The binder, a nanobody, is modelled against a surface of helices, loops and a short stretch of strand on a HicA family toxin from a type II toxin-antitoxin system. This surface mixes basic, acidic and nonpolar side chains.

Target sequence: MSRLNPCKRRDFIKKLRKLGFEQPRSGTRHQFMIYQQYRLTIPSNSEYSVPQLKMMIKEVENIMSREITIDEWNEL

Starting nanobody: QVQLAESGGGLVQPGGSLRLSCSASGGIDIFYIMGWYRQAPGKQRELVASILITGKGYTNYADSVKGRFTISRDNVEKRVYLEMNNLKPEDTAVYYCNAILDGTHYWGQGTQVTVSS

The two are predicted to dock like this:
């Protein structure tokens, strides 16, 4: 059974790039990344806890209209 | 100069089967994820299935095709396949091969799949 682990912001960004998100852009107060016409805000903390990461991955799933399993996420 | 080539589309009766194939110039091993999307007239392009090219090759499927479609890769032929079984009229669409490298999406030209009696 695969476990989700805390994730550095830098590594989260790399995984989103692999999923097809564009390079991060600076917004007015935070970075964001674009998938097609949708934006995902990138929180400024350097590392995301498992609870925060779960919420962020859920948002990614909603933007992409697809599931991302823990095994898939860990393999990215 | 990456080029994706699809094959295997066609006209089938409900309940029928088709196998789509996708190859890439220079092979598939440079990509992180490959997959199939489809677009029916008047609808948005939607993910059908995807497969990680690296690692264990984890797959993901749209709910509407789970149990009927299977995505796979062939390491000898360097191709990605979509086996479509028990096809339904609502599966009628243009199917596009998709590959992702470093945030860039590459698309094939599309192959028509038509399910009609």
């Amino acid at each position: 059974m695969s476990r989700l682990n805390p994730c550095k912001r830098r590594d989260f960004i790399k995984k989103l790039r692999k999923l097809g998100f564009e390079q991060p852009r600076s917004g007015t107060r935070h970075q964001f990344m674009i998938y097609q016409q949708y934006r995902l805000t990138i929180p400024s903390n350097s590392e995301y806890s498992v609870p925060q990461l779960k919420m962020m991955i859920k948002e990614v799933e909603n933007i992409m209209s697809r599931e991302i399993t823990i095994d898939e996420w860990n393999e990215l | 100069q990456v080029q994706l080539a699809e094959s295997g589309g066609g006209l089938v009766q409900p309940g029928g089967s088709l196998r789509l194939s996708c190859s890439a110039s220079g092979g598939i091993d440079i990509f992180y994820i490959m997959g199939w999307y489809r677009q029916a007239p008047g609808k948005q392009r939607e993910l059908v299935a995807s497969i990680l090219i690296t690692g264990k090759g984890y797959t993901n499927y749209a709910d509407s095709v789970k149990g009927r479609f299977t995505i796979s890769r062939d390491n000898v032929e360097k191709r990605v396949y979509l086996e479509m079984n028990n096809l339904k009229p609502e599966d009628t669409a243009v199917y596009y091969c998709n590959a992702i490298l470093d945030g860039t999406h590459y698309w094939g030209q599309g192959t028509q799949v038509t399910v009609s009696s």

All structures and effects on binding described here come from computation rather than experiment. Numbering is sequential along each chain, not an antibody scheme. Every edit is to the nanobody and is compared with the baseline, the best design so far. The first baseline is the starting sequence, which has no reliable pose on the target.

## Design 1

Q: What does I to D at position 33, in CDR1, do?

A: It ranks worse. A hydrophobic side chain becomes acidic, but neither version docks reliably, so contacts cannot explain the result.

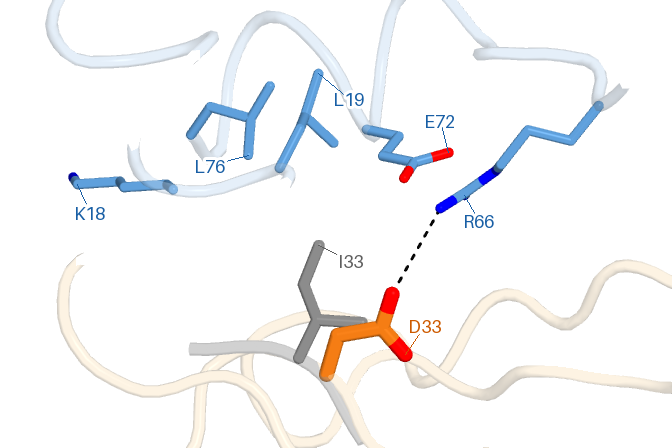
I to D at position 33 near target K18, L19 and L76, with the old side chain gray, the new one orange and target residues blue. The close-ups each come from a single predicted structure, whose polar contacts are dashed; a bond that most other predictions lack is treated as absent in the text.

## Design 2

Q: How does CDR3 take I to Y at position 100 with G to I at position 103?

A: The pair is predicted to be harmful. Both edits add bulk, and the nanobody still has no dependable pose to interpret.

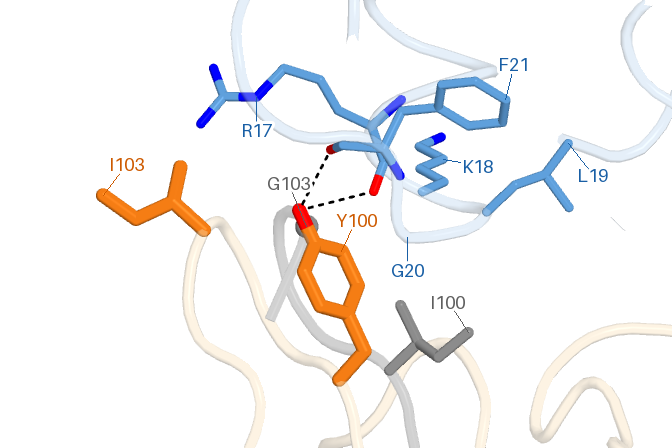
I to Y at position 100 and G to I at position 103, with target R17 through F21.

## Design 3

Q: What if I to D at position 33 accompanies I to F at position 100?

A: This also ranks worse than the start. With an added charge and an aromatic ring, the placement remains uncertain.

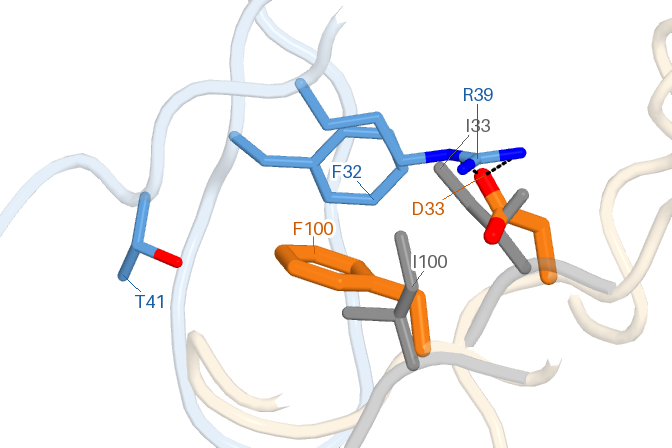
I to F at position 100 and I to D at position 33, the old binder overlaid on the new pose, with target F32, R39 and T41.

## Design 4

Q: What follows from Y to I at position 58, in CDR2, and H to I at position 105, in CDR3?

A: The design ranks far better and becomes the baseline. A credible pose appears, with I58 against the target's helical D71, E72 and E75, and I105 against its G20 and Y35. Even acidic side chains have nonpolar stems, which isoleucine may be covering. This comparison cannot divide the credit between the edits.

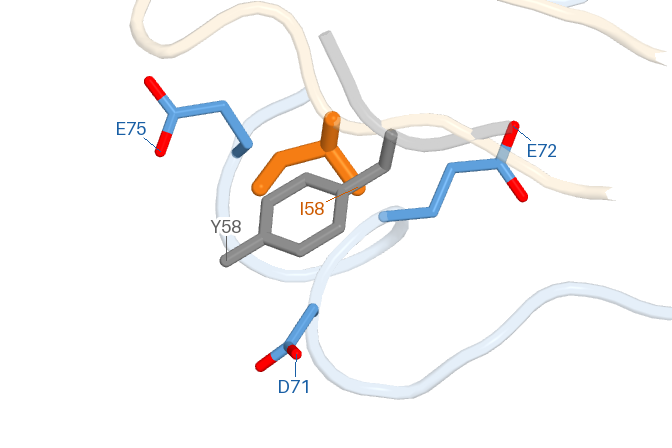
Y to I at position 58, with target D71, E72 and E75.

## Design 5

Q: How does I to F at position 105 fare?

A: It ranks worse. F105 keeps the target's G20 and Y35 and also reaches L19, so touching more is not enough. A flat ring may fit less well than branched isoleucine.

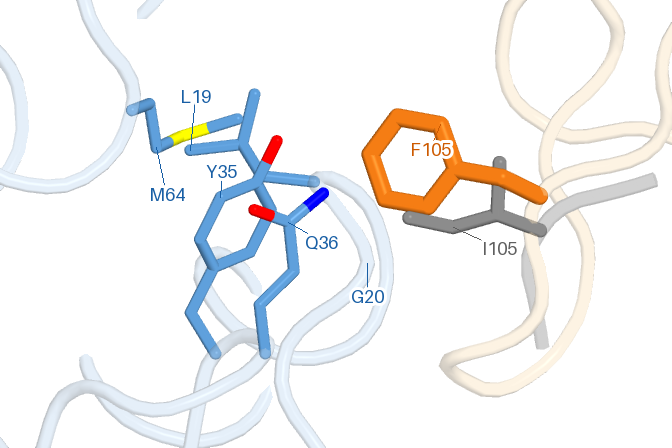
I to F at position 105, with target L19, G20 and Y35.

## Design 6

Q: What about Y to N at position 32, in CDR1, with L to R at position 52, in CDR2?

A: Together they are predicted to be very harmful, and the pose becomes unreliable. In the baseline, Y32 rests on the target's K18, and L52 on its E75 and L76. Arginine might seem suited to E75, but it replaces a nonpolar partner for L76. Either edit could be responsible.

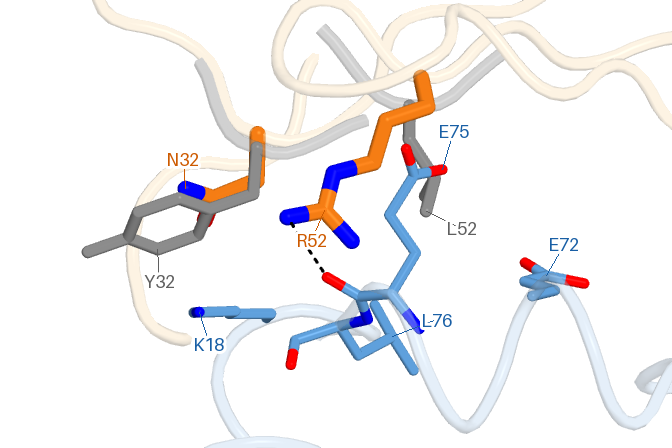
L to R at position 52 and Y to N at position 32, with target K18, E75 and L76.

## Design 7

Q: Where do S to D at position 50, in CDR2, and I to Y at position 100 lead?

A: The design ranks far worse, with no settled pose. The baseline's S50 hydrogen-bonds to the target's R66 and E72, while I100 lies against L19 and G20. Aspartate could be repelled by E72, or tyrosine could crowd its site.

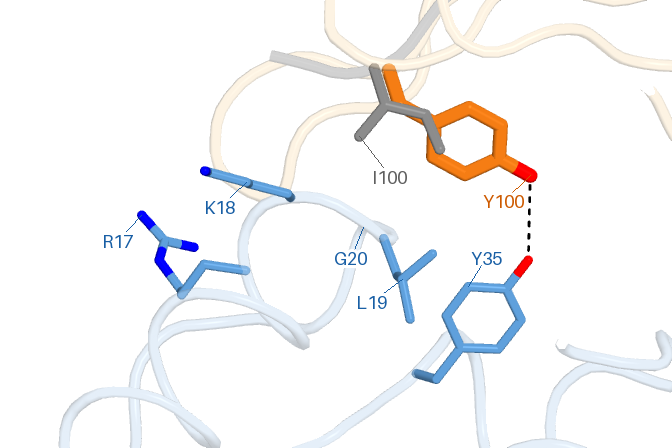
I to Y at position 100, with target K18, L19 and G20.

## Design 8

Q: What happens in CDR3 with D to Y at position 102 and I to K at position 105?

A: A large harmful effect is predicted. D102's backbone hydrogen bond to the target's R17 gives way to packing by Y102, and K105 only grazes the target's G20, Y35 and Q36. The nanobody's framework residue N60 also loses its packing on target E72, suggesting a disturbance beyond the loop.

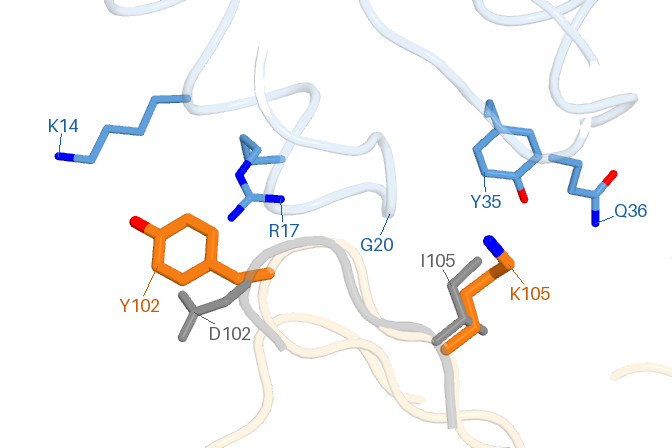
I to K at position 105 and D to Y at position 102, with target R17, G20 and Y35.

## Design 9

Q: What does I to H at position 105, restoring the starting residue, do?

A: It ranks worse. Histidine meets the same target G20 and Y35, so isoleucine's shape or nonpolar character probably contributes. A pose survives, which suggests that I58 is enough to establish one.

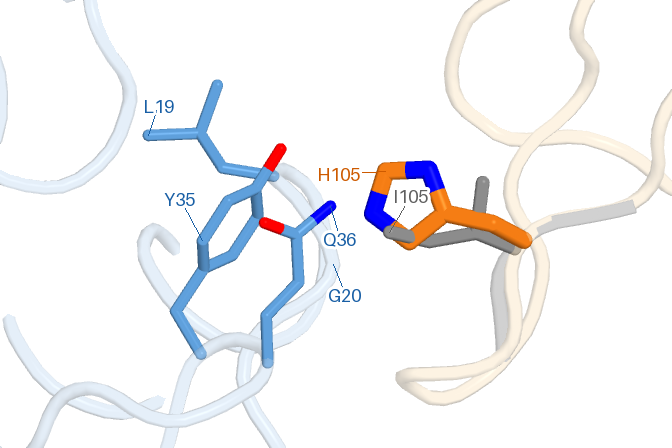
I to H at position 105, with target G20 and Y35.

## Design 10

Q: How does CDR2 respond to S to Y at position 50 with L to N at position 52?

A: The result ranks far worse and no longer docks convincingly. Tyrosine may be too large where serine bridges the target's R66 and E72, and asparagine offers its L76 less nonpolar surface than leucine does.

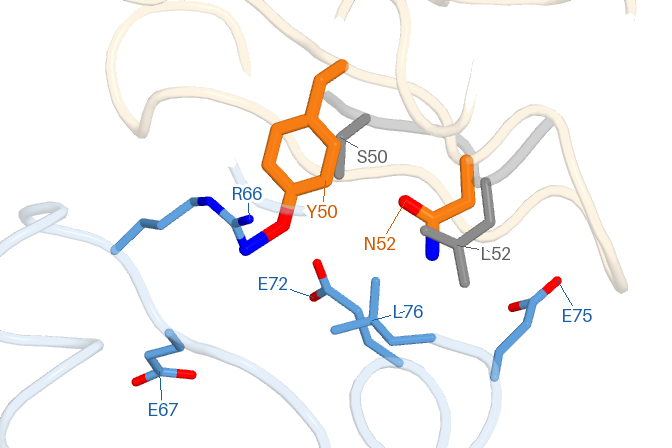
S to Y at position 50 and L to N at position 52, with target R66, E72 and L76.

## Design 11

Q: What comes of Y to G at position 32 with G to D at position 103?

A: The pair is predicted to be strongly harmful. G32 gives up the target's K18. D103 leans on the target's R17 and E22, replacing glycine's backbone-to-backbone hydrogen bond with R17. The nanobody also loses D102's bond to R17 and I33's packing on target L19 and L76. Glycine at 103 may allow a close approach that a side chain prevents.

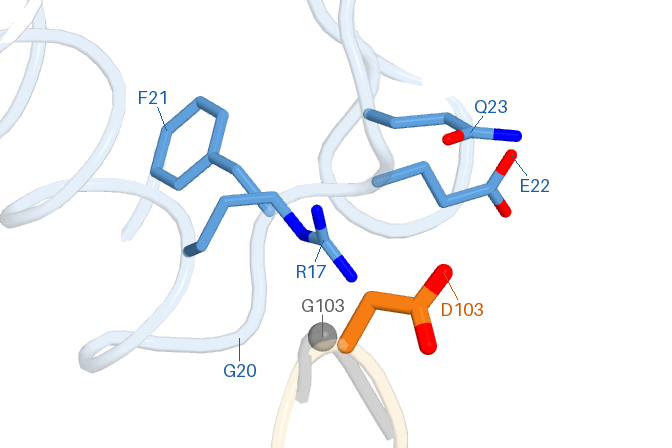
G to D at position 103, with target R17 and E22.

## Design 12

Q: What does Y to N at position 32 do alone?

A: It is predicted to be helpful, and this design becomes the baseline. N32 sits against the target's K18 as tyrosine did, so the contacts leave the gain unexplained. The result does point to arginine at 52 as the likelier problem in design 6.

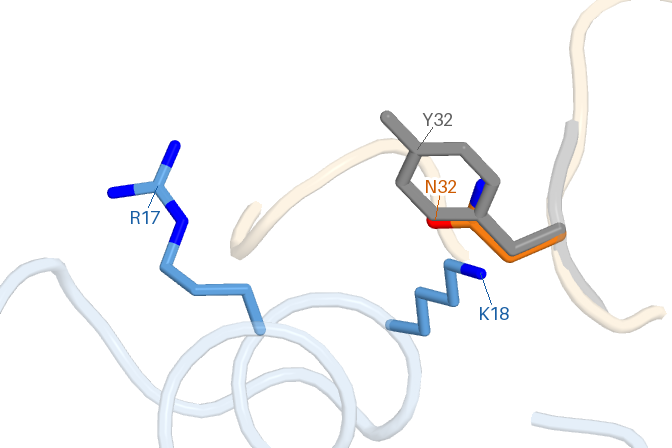
Y to N at position 32, with target R17 and K18.

## Design 13

Q: How about I to R at position 33 with I to F at position 100?

A: This ranks far worse, leaving the pose in doubt. Both isoleucines touch the target's L19 in the baseline, with I33 also on L76 and I100 on G20. Added charge or bulk plausibly disrupts this nonpolar cluster.

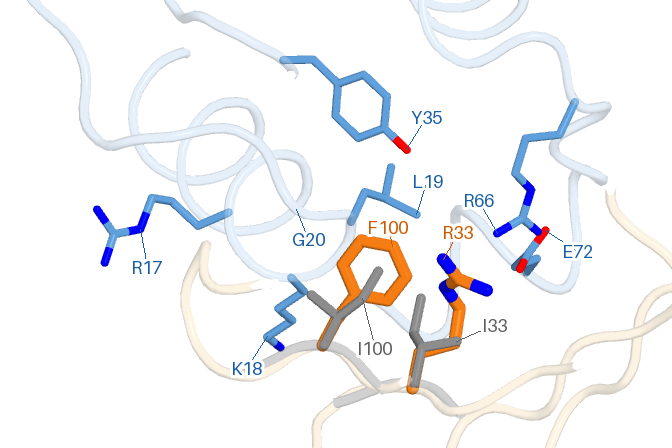
I to F at position 100 and I to R at position 33, overlaid on the earlier pose, with target L19, G20 and R66.

## Design 14

Q: What results from N to E at position 32 with I to L at position 105?

A: The prediction is decidedly harmful. E32 still meets the target's K18, though without a salt bridge, and L105 still meets G20 and Y35. The nanobody's I100 loses its packing on target G20, but that hardly explains so large a drop.

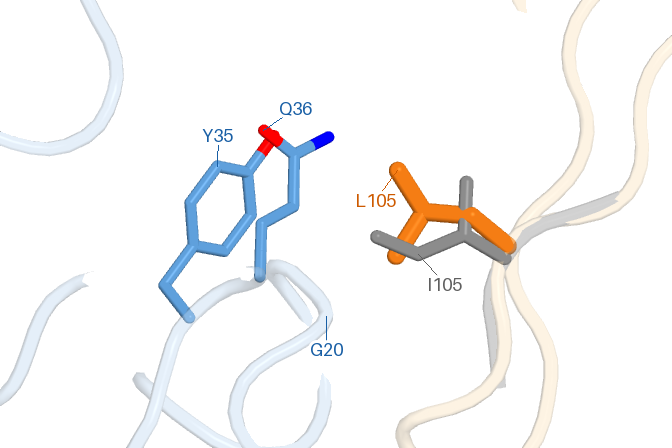
I to L at position 105, with target G20, Y35 and Q36.

## Design 15

Q: What do G to P at position 55, in CDR2, and I to G at position 100 bring?

A: The design ranks better and becomes the baseline. G55 only brushes the target's E75, and P55 makes no lasting contact. G100 trades packing on the target's L19 and G20 for a faint touch on K18 and L19.

New hydrogen bonds appear elsewhere: from the nanobody's N32 and Y37 to the backbones of target K18 and M64, respectively, and from its T54 to target E75. Removing bulk may let the nanobody settle closer, or proline may stiffen CDR2. Neither edit is tested alone.

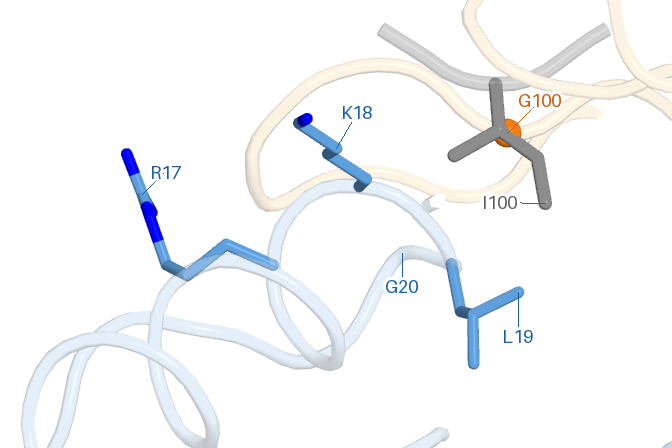
I to G at position 100, with target K18, L19 and G20.

## Design 16

Q: What is the effect of I to F at position 58 with D to N at position 102?

A: They rank far worse, and the pose is no longer trustworthy. D102 only skims the target's R17 and K18, whereas I58 lies on D71, E72 and E75. The ring is therefore a suspect, echoing the starting tyrosine, although losing aspartate's charge could matter too.

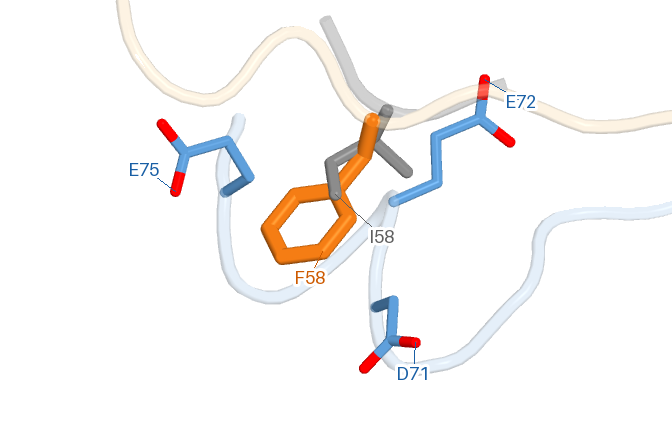
I to F at position 58, with target D71, E72 and E75.

## Design 17

Q: What about P to E at position 55 with L to E at position 101, in CDR3?

A: The pair is predicted to be harmless, ranking about the same, and the baseline stays. Position 55 has no consistent contact either way, and E101, like leucine, just grazes the target's R17, K18 and G20. Both positions appear peripheral enough to accept charge.

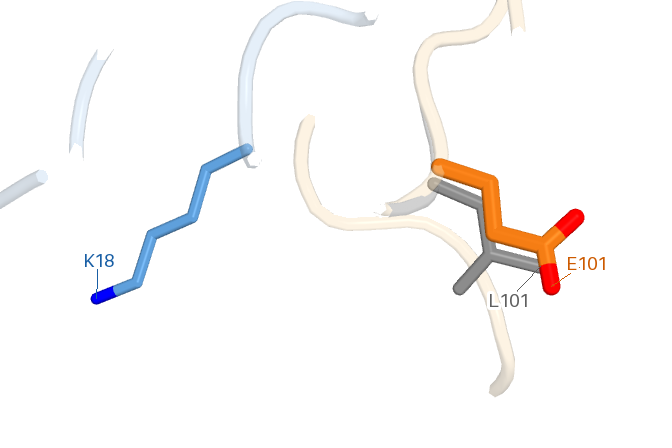
L to E at position 101, with target K18.

## The final design

Design 15 is the best overall. It ranks far better than the start and has a confidently predicted interface, carrying N32, P55, I58, G100 and I105.

Final nanobody: QVQLAESGGGLVQPGGSLRLSCSASGGIDIFNIMGWYRQAPGKQRELVASILITPKGITNYADSVKGRFTISRDNVEKRVYLEMNNLKPEDTAVYYCNAGLDGTIYWGQGTQVTVSS

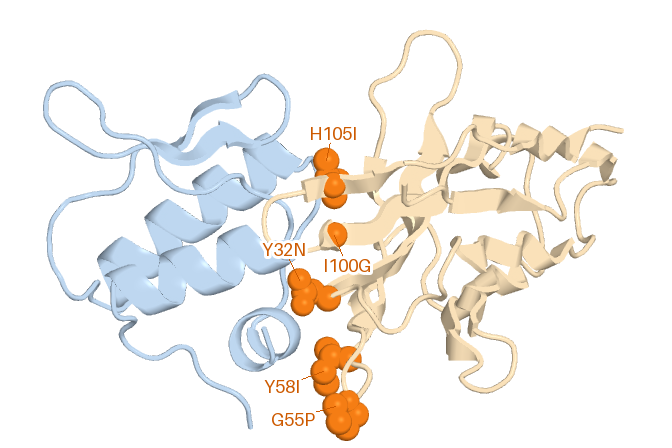
The final complex, target pale blue and nanobody pale orange, with side chains that differ from the start as orange spheres.

## What this target wants

Against the target's acidic helix and neighbouring R66 and L76, the predictions favor aliphatic I58 and L52 beside a small, hydrogen-bonding S50. The nanobody's T54 and N60 add hydrogen bonds to E75 and E72, and its K56 forms a salt bridge with E75. Framework residues Y37, L47 and W107 meet target M64, R66 and Q36, though none is varied here.

Along the target's R17 to G20, the predictions favor a modest polar N32, a nonpolar I33 and glycine at 103 for backbone pairing, with little side chain needed at 100. Beside target Y35, isoleucine at 105 outranks both phenylalanine and histidine.

The predictions discourage aromatic rings at 58 and 100, charge at 33, and replacing S50, L52 or G103, although most of that evidence comes from paired edits. Positions 55 and 101 appear to leave the most freedom.